# Shaping a nanobody to the loops of Auracyanin-B

How does a binder grip a surface that offers almost no charge to pair with? This site on the plastocyanin-like domain of Auracyanin-B, from Chloroflexus aurantiacus, consists mostly of loops rich in nonpolar residues and glycine. A nanobody has to work with hydrophobic side chains and exposed backbone.

Target sequence: AQTVEVRAAPDALAFAQTSLSLPANTVVRLDFVNQNNLGVQHNWVLVNGGDDVAAAVNTAAQNNADALFVPPPDTPNALAWTAMLNAGESGSVTFRTPAPGTYLYICTFPGHYLAGMKGTLTVTP

Starting nanobody: QLQLVESGGGLVQAGGSMRLSCAASRNILGLGMGWHRQAPGKQRELVAKILLRLTDYADSVKGRFTISRDNTKNTVYLQMNSLKVEDTAVYYCAAGASLTEFRYWGQGTQVTVSS

Computed backbone of the complex, before any changes:
């Protein structure tokens, strides 16, 4: 499987990489490294669309406190996600990239999407 | 969208106490939150900020003001003790991506400290 790494920003509620490019219909392992100086939890959640979709996925995650605000597995348009990671932890998810297009990835810990913690995955033909 | 609404301001005598509240329209558990103030003719200045367990205060209010939050109510507080006439200002609640950058702002609440 092709691998890609995304890191949390060290001093802000943000991803260090805000733009990724991957080929379509490809099995990828995404490694998320949540090393930050703020002591905050983060995850990585790929959504099937832009901000309207991301907002809906984030809202679903906010209702899932018992699972540490990871989107419920049946959340519409949540394509792939990591566990919620403590500061200093790493985690991964393996998924098949979708059709060519532009997709957001976000953090669903409370407040982080609202703070602008998102990035764009460009899926190429 | 995140809306922030301040309340609790008013008139208080020097030496008194007052508690400001900032109600948020969304869950703010993981946001950086802050209180800023602007006195007449002055630039807006940071008073207090909080992100999770991290707090910081302007030197002029250390030991007198305390920022806190109630995550069950999506509310941030500023407890102001030992108030001085110099504390007279409009106080604004703010939220953002870090302890140095705020993107969401309330409309403000007036605090007037009389001698």
């Amino acid at each position: 499987a092709q691998t890609v790494e995304v890191r949390a920003a060290p001093d802000a509620l943000a991803f260090a990489q805000t733009s990724l490019s991957l080929p379509a219909n490809t099995v990828v392992r995404l490694d998320f490294v949540n090393q930050n100086n703020l002591g905050v939890q983060h995850n990585w959640v790929l959504v099937n669309g832009g901000d309207d979709v991301a907002a809906a996925v984030n809202t679903a995650a906010q209702n899932n406190a018992d699972a540490l605000f990871v989107p419920p597995p049946d959340t519409p348009n949540a394509l792939a996600w990591t566990a919620m990671l403590n500061a200093g932890e790493s985690g991964s998810v393996t998924f098949r990239t979708p059709a060519p297009g532009t997709y957001l990835y976000i953090c669903t810990f409370p407040g982080h999407y609202l703070a602008g913690m998102k990035g764009t995955l460009t899926v190429t033909p | 969208q995140l809306q922030l609404v301040e309340s609790g301001g008013g008139l208080v005598q020097a030496g008194g106490s007052m508690r400001l509240s900032c109600a948020a329209s969304r869950n703010i558990l993981g946001l950086g939150m802050g209180w800023h103030r602007q006195a007449p003719g002055k630039q807006r200045e940071l008073v207090a900020k909080i992100l999770l367990r991290l707090t910081d205060y302007a030197d002029s209010v250390k030991g007198r003001f305390t920022i806190s939050r109630d995550n069950t109510k999506n509310t941030v507080y500023l407890q102001m003790n030992s108030l001085k006439v110099e504390d007279t200002a409009v106080y604004y609640c703010a939220a953002g991506a870090s302890l140095t950058e705020f993107r969401y702002w309330g409309q403000g609440t007036q605090v007037t400290v009389s001698s």

All structures and binding changes here are computed from predicted interfaces, and none is measured. Numbering is sequential along each chain, without an antibody scheme.

At the start, the nanobody's first binding loop, CDR1, lies along target F109 to A115, with binder G30 hydrogen bonding to target P110 and H112. CDR2 covers target L38 and V40, while CDR3 meets target A12, L13, L114 and A115. Each design is compared with the parent sequence, meaning the best one so far.

## 1. What do L29F and A97L do together?

With L29F and A97L, the design is expected to be a much weaker binder. In the parent sequence, binder L29 rests against target F109 and P110, while binder A97 touches target A115 and shares a backbone hydrogen bond with target L13. The variant cannot be placed reliably on the target. Added bulk may be responsible, but at which position is unclear. Both substitutions are dropped.

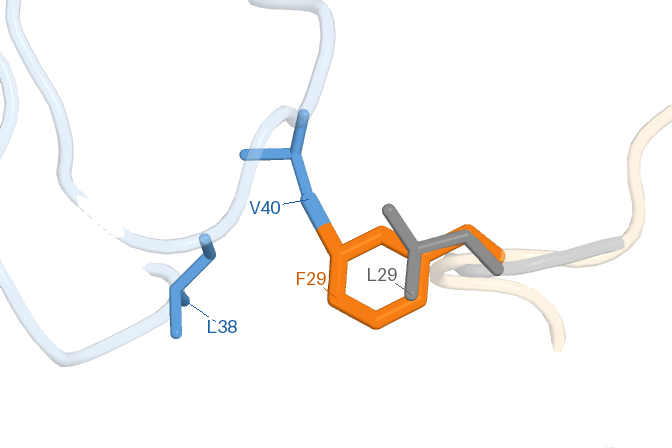
L29F is shown with target L38 and V40, the old binder laid onto the new pose, with the old side chain gray, the new one orange and target residues blue. These views use one predicted model apiece and draw its polar contacts as dashes; a bond that most other predictions lack is treated as absent in the text.

## 2. How does the design fare with L29I and L52F?

L29I with L52F is expected to leave binding about the same. Binder I29 keeps leucine's contacts with target F109 and P110, and binder F52 reaches target G39 as well as V40. Binder R103 also gains a hydrogen bond to the backbone of target L114. The extra contacts bring no clear advantage, and the parent sequence stands.

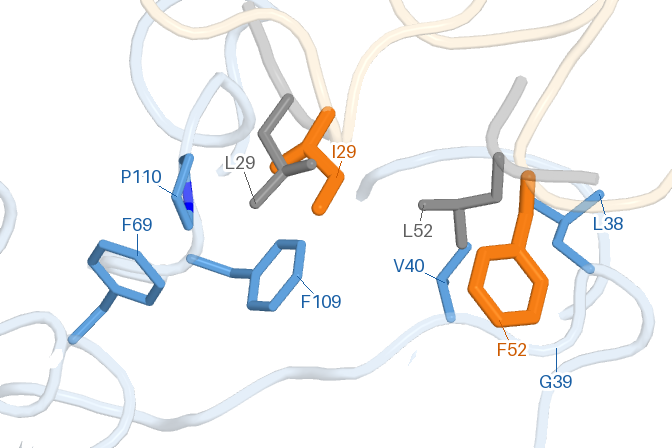
L29I and L52F appear with target L38, G39, V40, F69, F109 and P110.

## 3. What follows from L52Y and A97P?

The design carrying L52Y and A97P is expected to be a stronger binder. In CDR2, Y52 extends leucine's contact with target V40 to G39, and neighboring binder L51 now reaches target L13. In CDR3, P97 preserves alanine's backbone hydrogen bond with target L13 and its contact with target A115. Proline restricts backbone motion and may steady this loop, though the two effects cannot be separated. Both substitutions are carried forward.

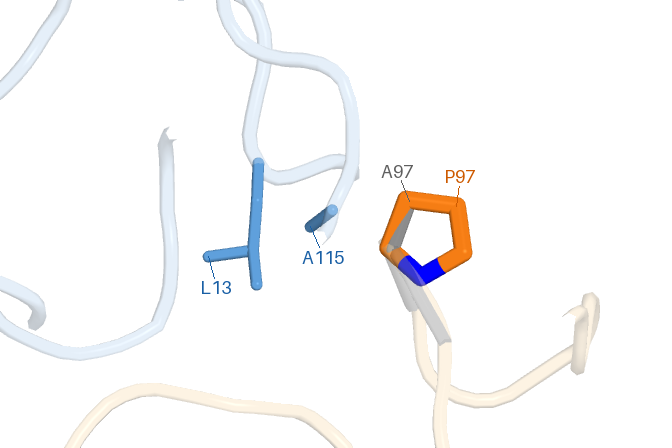
A97P is shown beside target L13 and A115.

## 4. What does Y52Q change?

Y52Q is expected to give a binder of about equal strength. Glutamine still touches target V40 and replaces tyrosine's packing against target G39 with a hydrogen bond to its backbone, while binder L51 loses target L13. An aromatic ring therefore seems optional here. The parent sequence keeps Y52.

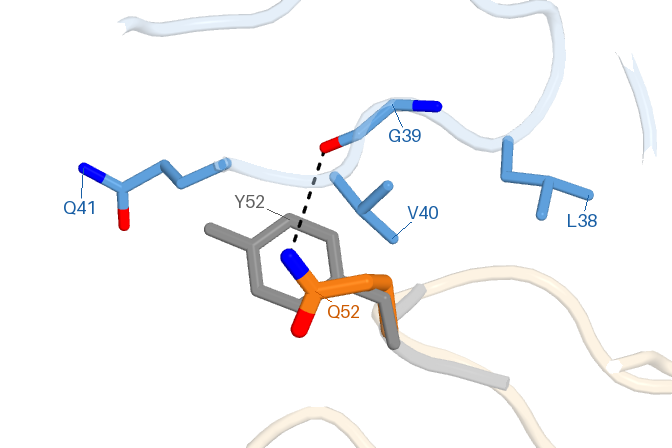
Y52Q is drawn with target L38, G39, V40 and Q41.

## 5. What happens with L54R and R103T?

Together, L54R and R103T are expected to make a weaker binder, though with some doubt. Binder R54 keeps leucine's contact with target L38 and adds hydrogen bonds to the backbone of target N37 and L38. Binder T103 has no lasting contact, whereas arginine bonds to the backbone of target A115.

Elsewhere, binder Q1, L29 and L51 gain target L114, F69 and V40, respectively, and binder Y52 loses target G39 and V40. The losses may outweigh the gains, and the pair is set aside.

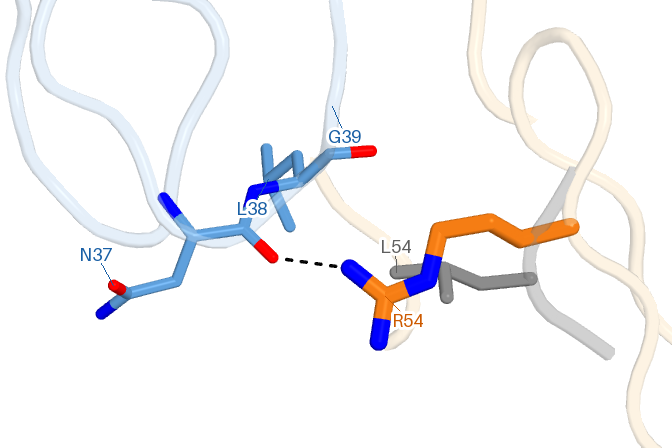
L54R appears alongside target N37, L38 and G39.

## 6. How does methionine compare with leucine in L51M?

L51M is expected to produce a far weaker binder. Binder L51 lies against target L13 and L38, and with methionine no dependable pose emerges. Both side chains are hydrophobic, so leucine's compact, branched shape probably matters at this CDR2 position. L51 stays.

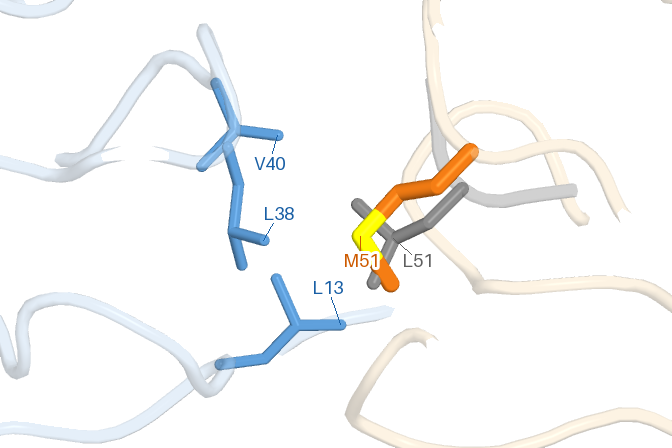
L51M is shown with target L13, L38 and V40.

## 7. What is the effect of Y52L with P97I?

With Y52L and P97I, a much weaker binder is expected. Binder Y52 normally meets target G39 and V40, and binder P97 meets target L13 and A115, but the new complex is too uncertain to describe. The starting design accommodates L52, so suspicion falls on isoleucine's bulk beside the backbone hydrogen bond at binder position 97. Neither substitution is kept.

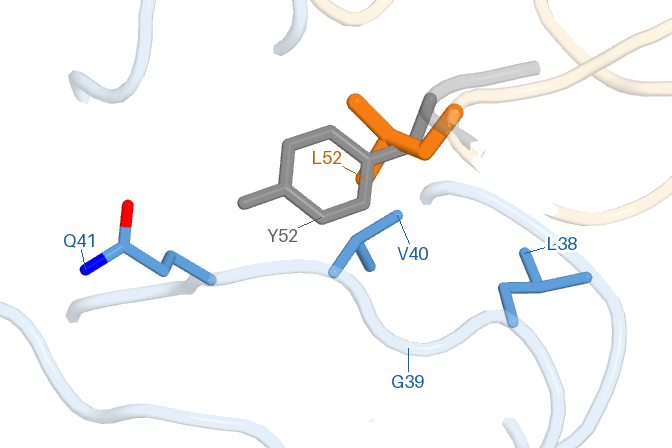
Y52L is drawn beside target L38, G39, V40 and Q41.

## 8. Where do L31A and Y52L lead?

The L31A and Y52L design is expected to be a weaker binder. Binder L31 sits against target G111 and A115, whereas alanine only grazes target L13, P110 and G111. Binder L52 retains target V40 but not G39. Binder L51 and L54 both lose target L38, and L51 also loses target L13. A new backbone hydrogen bond between binder N27 and target G111 apparently cannot offset the thinner packing. The parent sequence is unchanged.

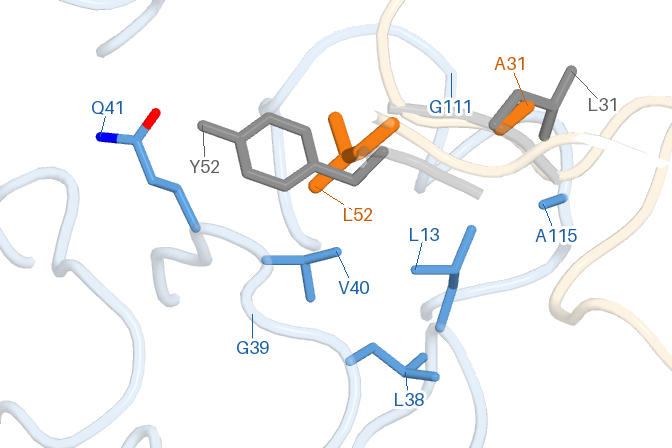
Y52L and L31A appear with target L13, L38, G39, V40, Q41, G111 and A115.

## 9. What comes of R26L and L31F?

R26L plus L31F is expected to yield a far weaker binder. These CDR1 residues ordinarily touch the target at L114 (binder R26) and at G111 and A115 (binder L31). The variant has no trustworthy placement. A rigid ring could crowd the target backbone, but losing arginine could matter too. Both are discarded.

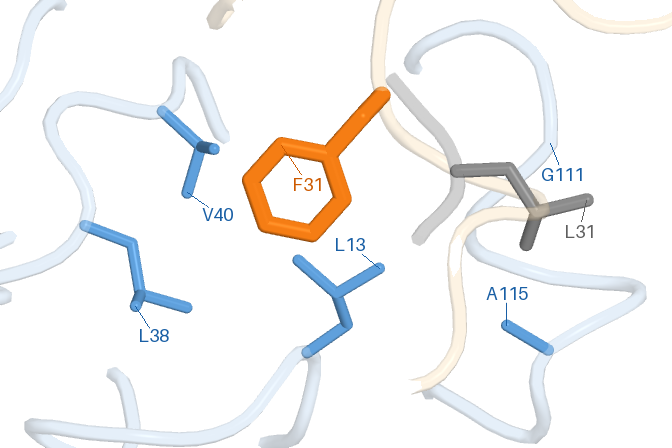
L31F is shown with target L13, L38, V40, G111 and A115.

## 10. How do N27L and P97L affect the design?

A much weaker binder is expected from N27L and P97L. In the parent sequence, binder N27 touches target P110, and binder P97 bonds to the backbone of target L13 while touching target A115. The new contacts cannot be read with confidence. A larger residue at binder position 97 is again suspect, although N27L is not tested alone. Neither is retained.

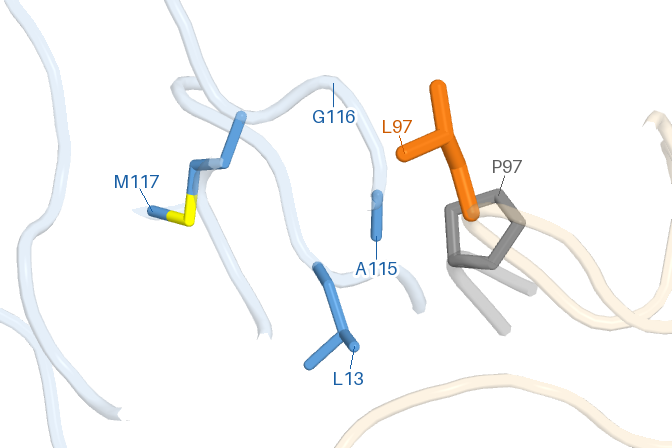
P97L is drawn with target L13, A115, G116 and M117.

## 11. What does S98I do?

S98I is expected to make the nanobody a far weaker binder. Binder S98 nestles against target A12, and the isoleucine variant finds no convincing pose. This part of CDR3 may have little room for branching, or the loop's shape may depend on serine. S98 remains.

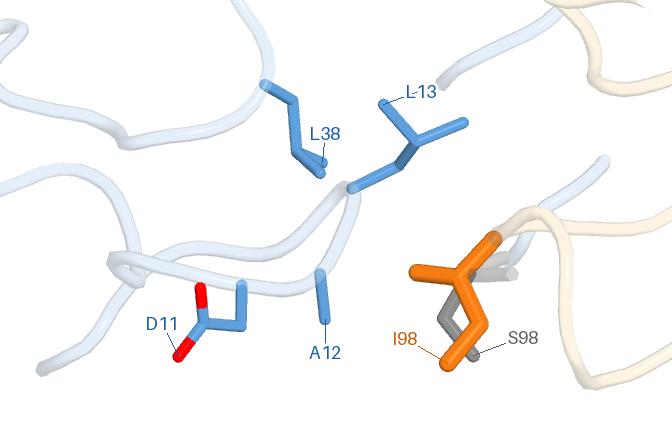
S98I appears beside target D11, A12, L13 and L38.

## 12. What results from G32P and F102W?

With G32P and F102W, the design is expected to be a stronger binder. Binder G32 only brushes target L13, whereas the proline ring settles against it. Binder L51 shifts from target L13 to V40, and binder L31 loses target A115. Proline plausibly adds nonpolar contact and stiffens CDR1. Neither residue at binder position 102 touches the target consistently, though an indirect contribution is possible. Both substitutions join the parent sequence.

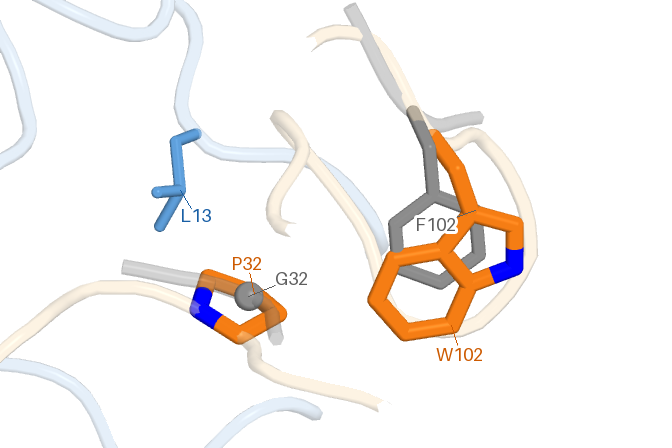
G32P and F102W are shown with target L13.

## 13. How does the design respond to P97Q and R103Y?

P97Q with R103Y is expected to give a much weaker binder. Binder P97 and R103 hydrogen bond to the backbone of target L13 and A115, respectively, and no reliable complex is predicted once they are replaced. Either substitution might disturb how CDR3 sits, and neither is carried forward.

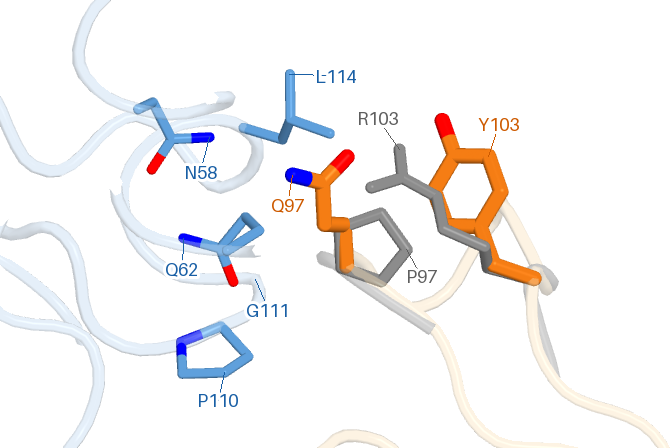
P97Q and R103Y appear with target N58, Q62, P110, G111 and L114, the old binder laid onto the new pose.

## 14. What do Y52L and R103D change?

The design with Y52L and R103D is expected to be a far weaker binder. In the current parent sequence, binder Y52 touches target G39, V40 and F109, and binder R103 bonds to the backbone of target A115. The variant's position is unresolved. Aspartate lacks arginine's reach and side-chain hydrogen bond donors, which may explain part of the decline. The pair is dropped.

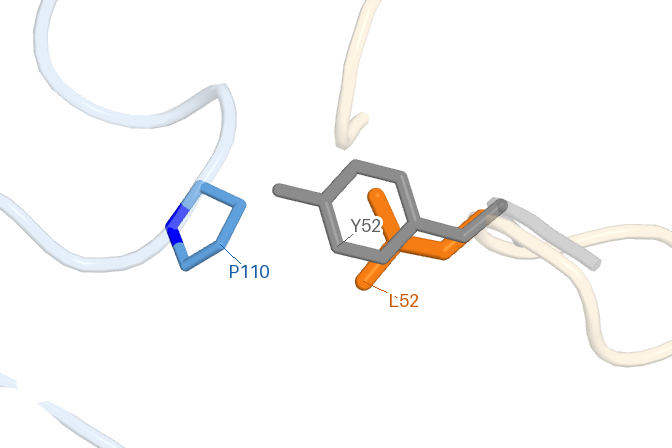
Y52L is drawn with target P110, the old binder laid onto the new pose.

## 15. How does tyrosine compare with proline in P32Y?

P32Y is expected to result in a weaker binder. Tyrosine lies against target L38 in place of proline's partner, target L13. Binder L31 and R103 gain packing with target A115, and binder Y52 trades target V40 for a hydrogen bond to target Q41. Binder S98 loses target A12. Proline's fit or rigidity seems worth more than the new contacts, and P32 stays.

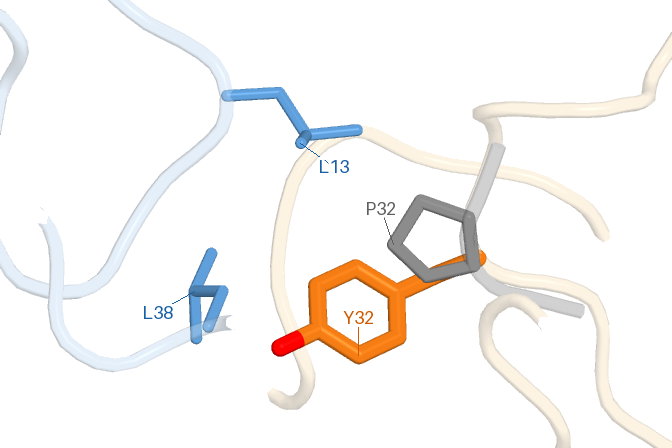
P32Y is shown with target L13 and L38.

## 16. What happens with L31V?

L31V is expected to make a much weaker binder. Binder L31 rests on target G111, and with valine the pose becomes uncertain. Valine is shorter and branches nearer the backbone. Since the still smaller alanine retains a pose in design 8, albeit in another background, shape may matter alongside reach. L31 is kept.

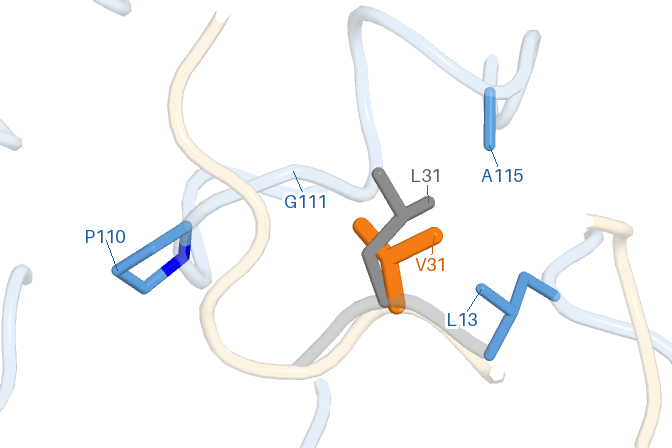
L31V appears with target L13, P110, G111 and A115.

## 17. What does L54R do alone?

On its own, L54R is expected to give a stronger binder. Binder L54 now makes only glancing contact with target L38, whereas arginine hydrogen bonds to the backbone of target N37. Binder P97 loses its contact with target A115. A long hydrogen bond donor seems to suit this exposed loop. That points toward R103T as the difficulty in design 5, although the parent sequences differ. L54R is carried forward.

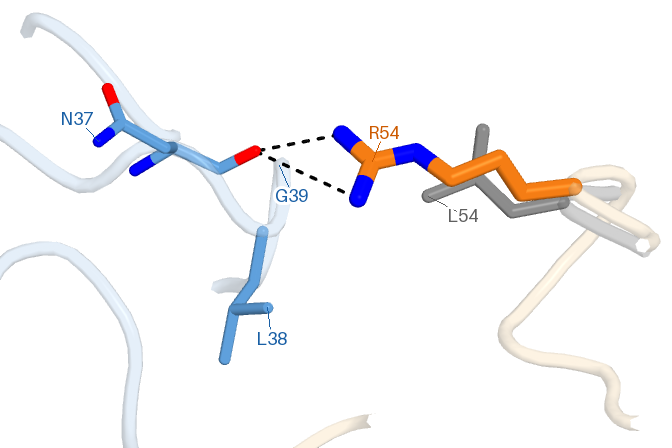
L54R is drawn beside target N37, L38 and G39.

## 18. What is the effect of M33I with R103D?

With M33I and R103D, the design is expected to be a far weaker binder. In the parent sequence, binder M33 in CDR1 has no consistent contact with the target, while binder R103 hydrogen bonds to the backbone of target A115. The variant settles into no reliable arrangement. As in design 14, aspartate may be unable to stand in for arginine, though isoleucine could also alter how CDR1 folds. Neither substitution is kept.

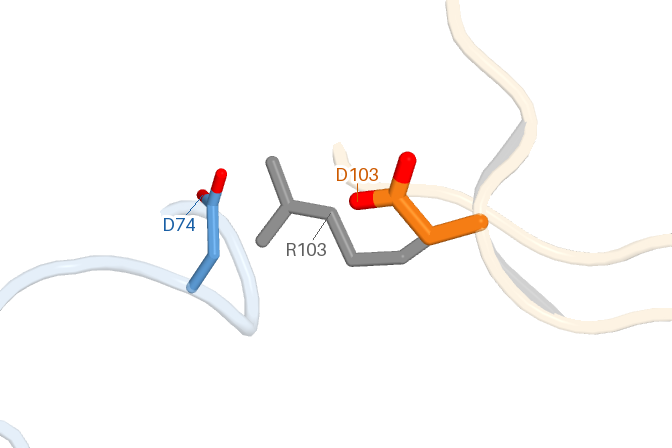
R103D is shown with target D74, the old binder laid onto the new pose.

## What this target wants from a binder

Design 17 is the best overall, combining G32P, L52Y, L54R, A97P and F102W. It is expected to be a far stronger binder than the start, and its interface is predicted with moderate confidence.

Final nanobody: QLQLVESGGGLVQAGGSMRLSCAASRNILGLPMGWHRQAPGKQRELVAKILYRRTDYADSVKGRFTISRDNTKNTVYLQMNSLKVEDTAVYYCAAGPSLTEWRYWGQGTQVTVSS

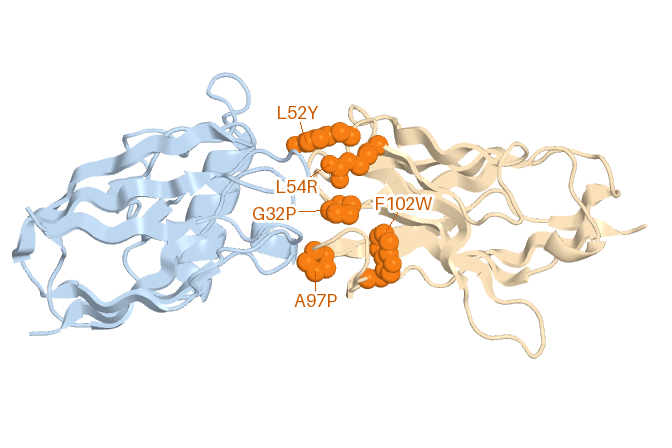
The whole final complex shows the target in pale blue and the binder in pale orange, with side chains that differ from the start as orange spheres.

The predictions favor closely fitted nonpolar side chains combined with hydrogen bonds to the target backbone. In CDR1, that means an aliphatic residue at 29 against target F109 and P110, leucine at 31 over target G111, and proline at 32 against target L13. The backbone of binder G30 bonds to target P110 and H112.

In CDR2, they favor leucine at 51 against target L38 and V40, and arginine at 54 reaching the backbone of target N37. Binder position 52 is more permissive, with tyrosine and glutamine about equal beside target V40.

In CDR3, they favor compact residues, proline at 97 and serine at 98, beside target L13 and A12. Binder R103 and Y104 supply long side chains that bond to the backbone of target A115 and L114.

The predictions disfavor valine at binder position 31, tyrosine at 32, methionine at 51 and isoleucine at 98. Larger residues at 97 and replacements for R103 also look risky, though that evidence comes only from paired substitutions. Even on this nonpolar site, a side chain's shape appears to count for more than added hydrophobic bulk.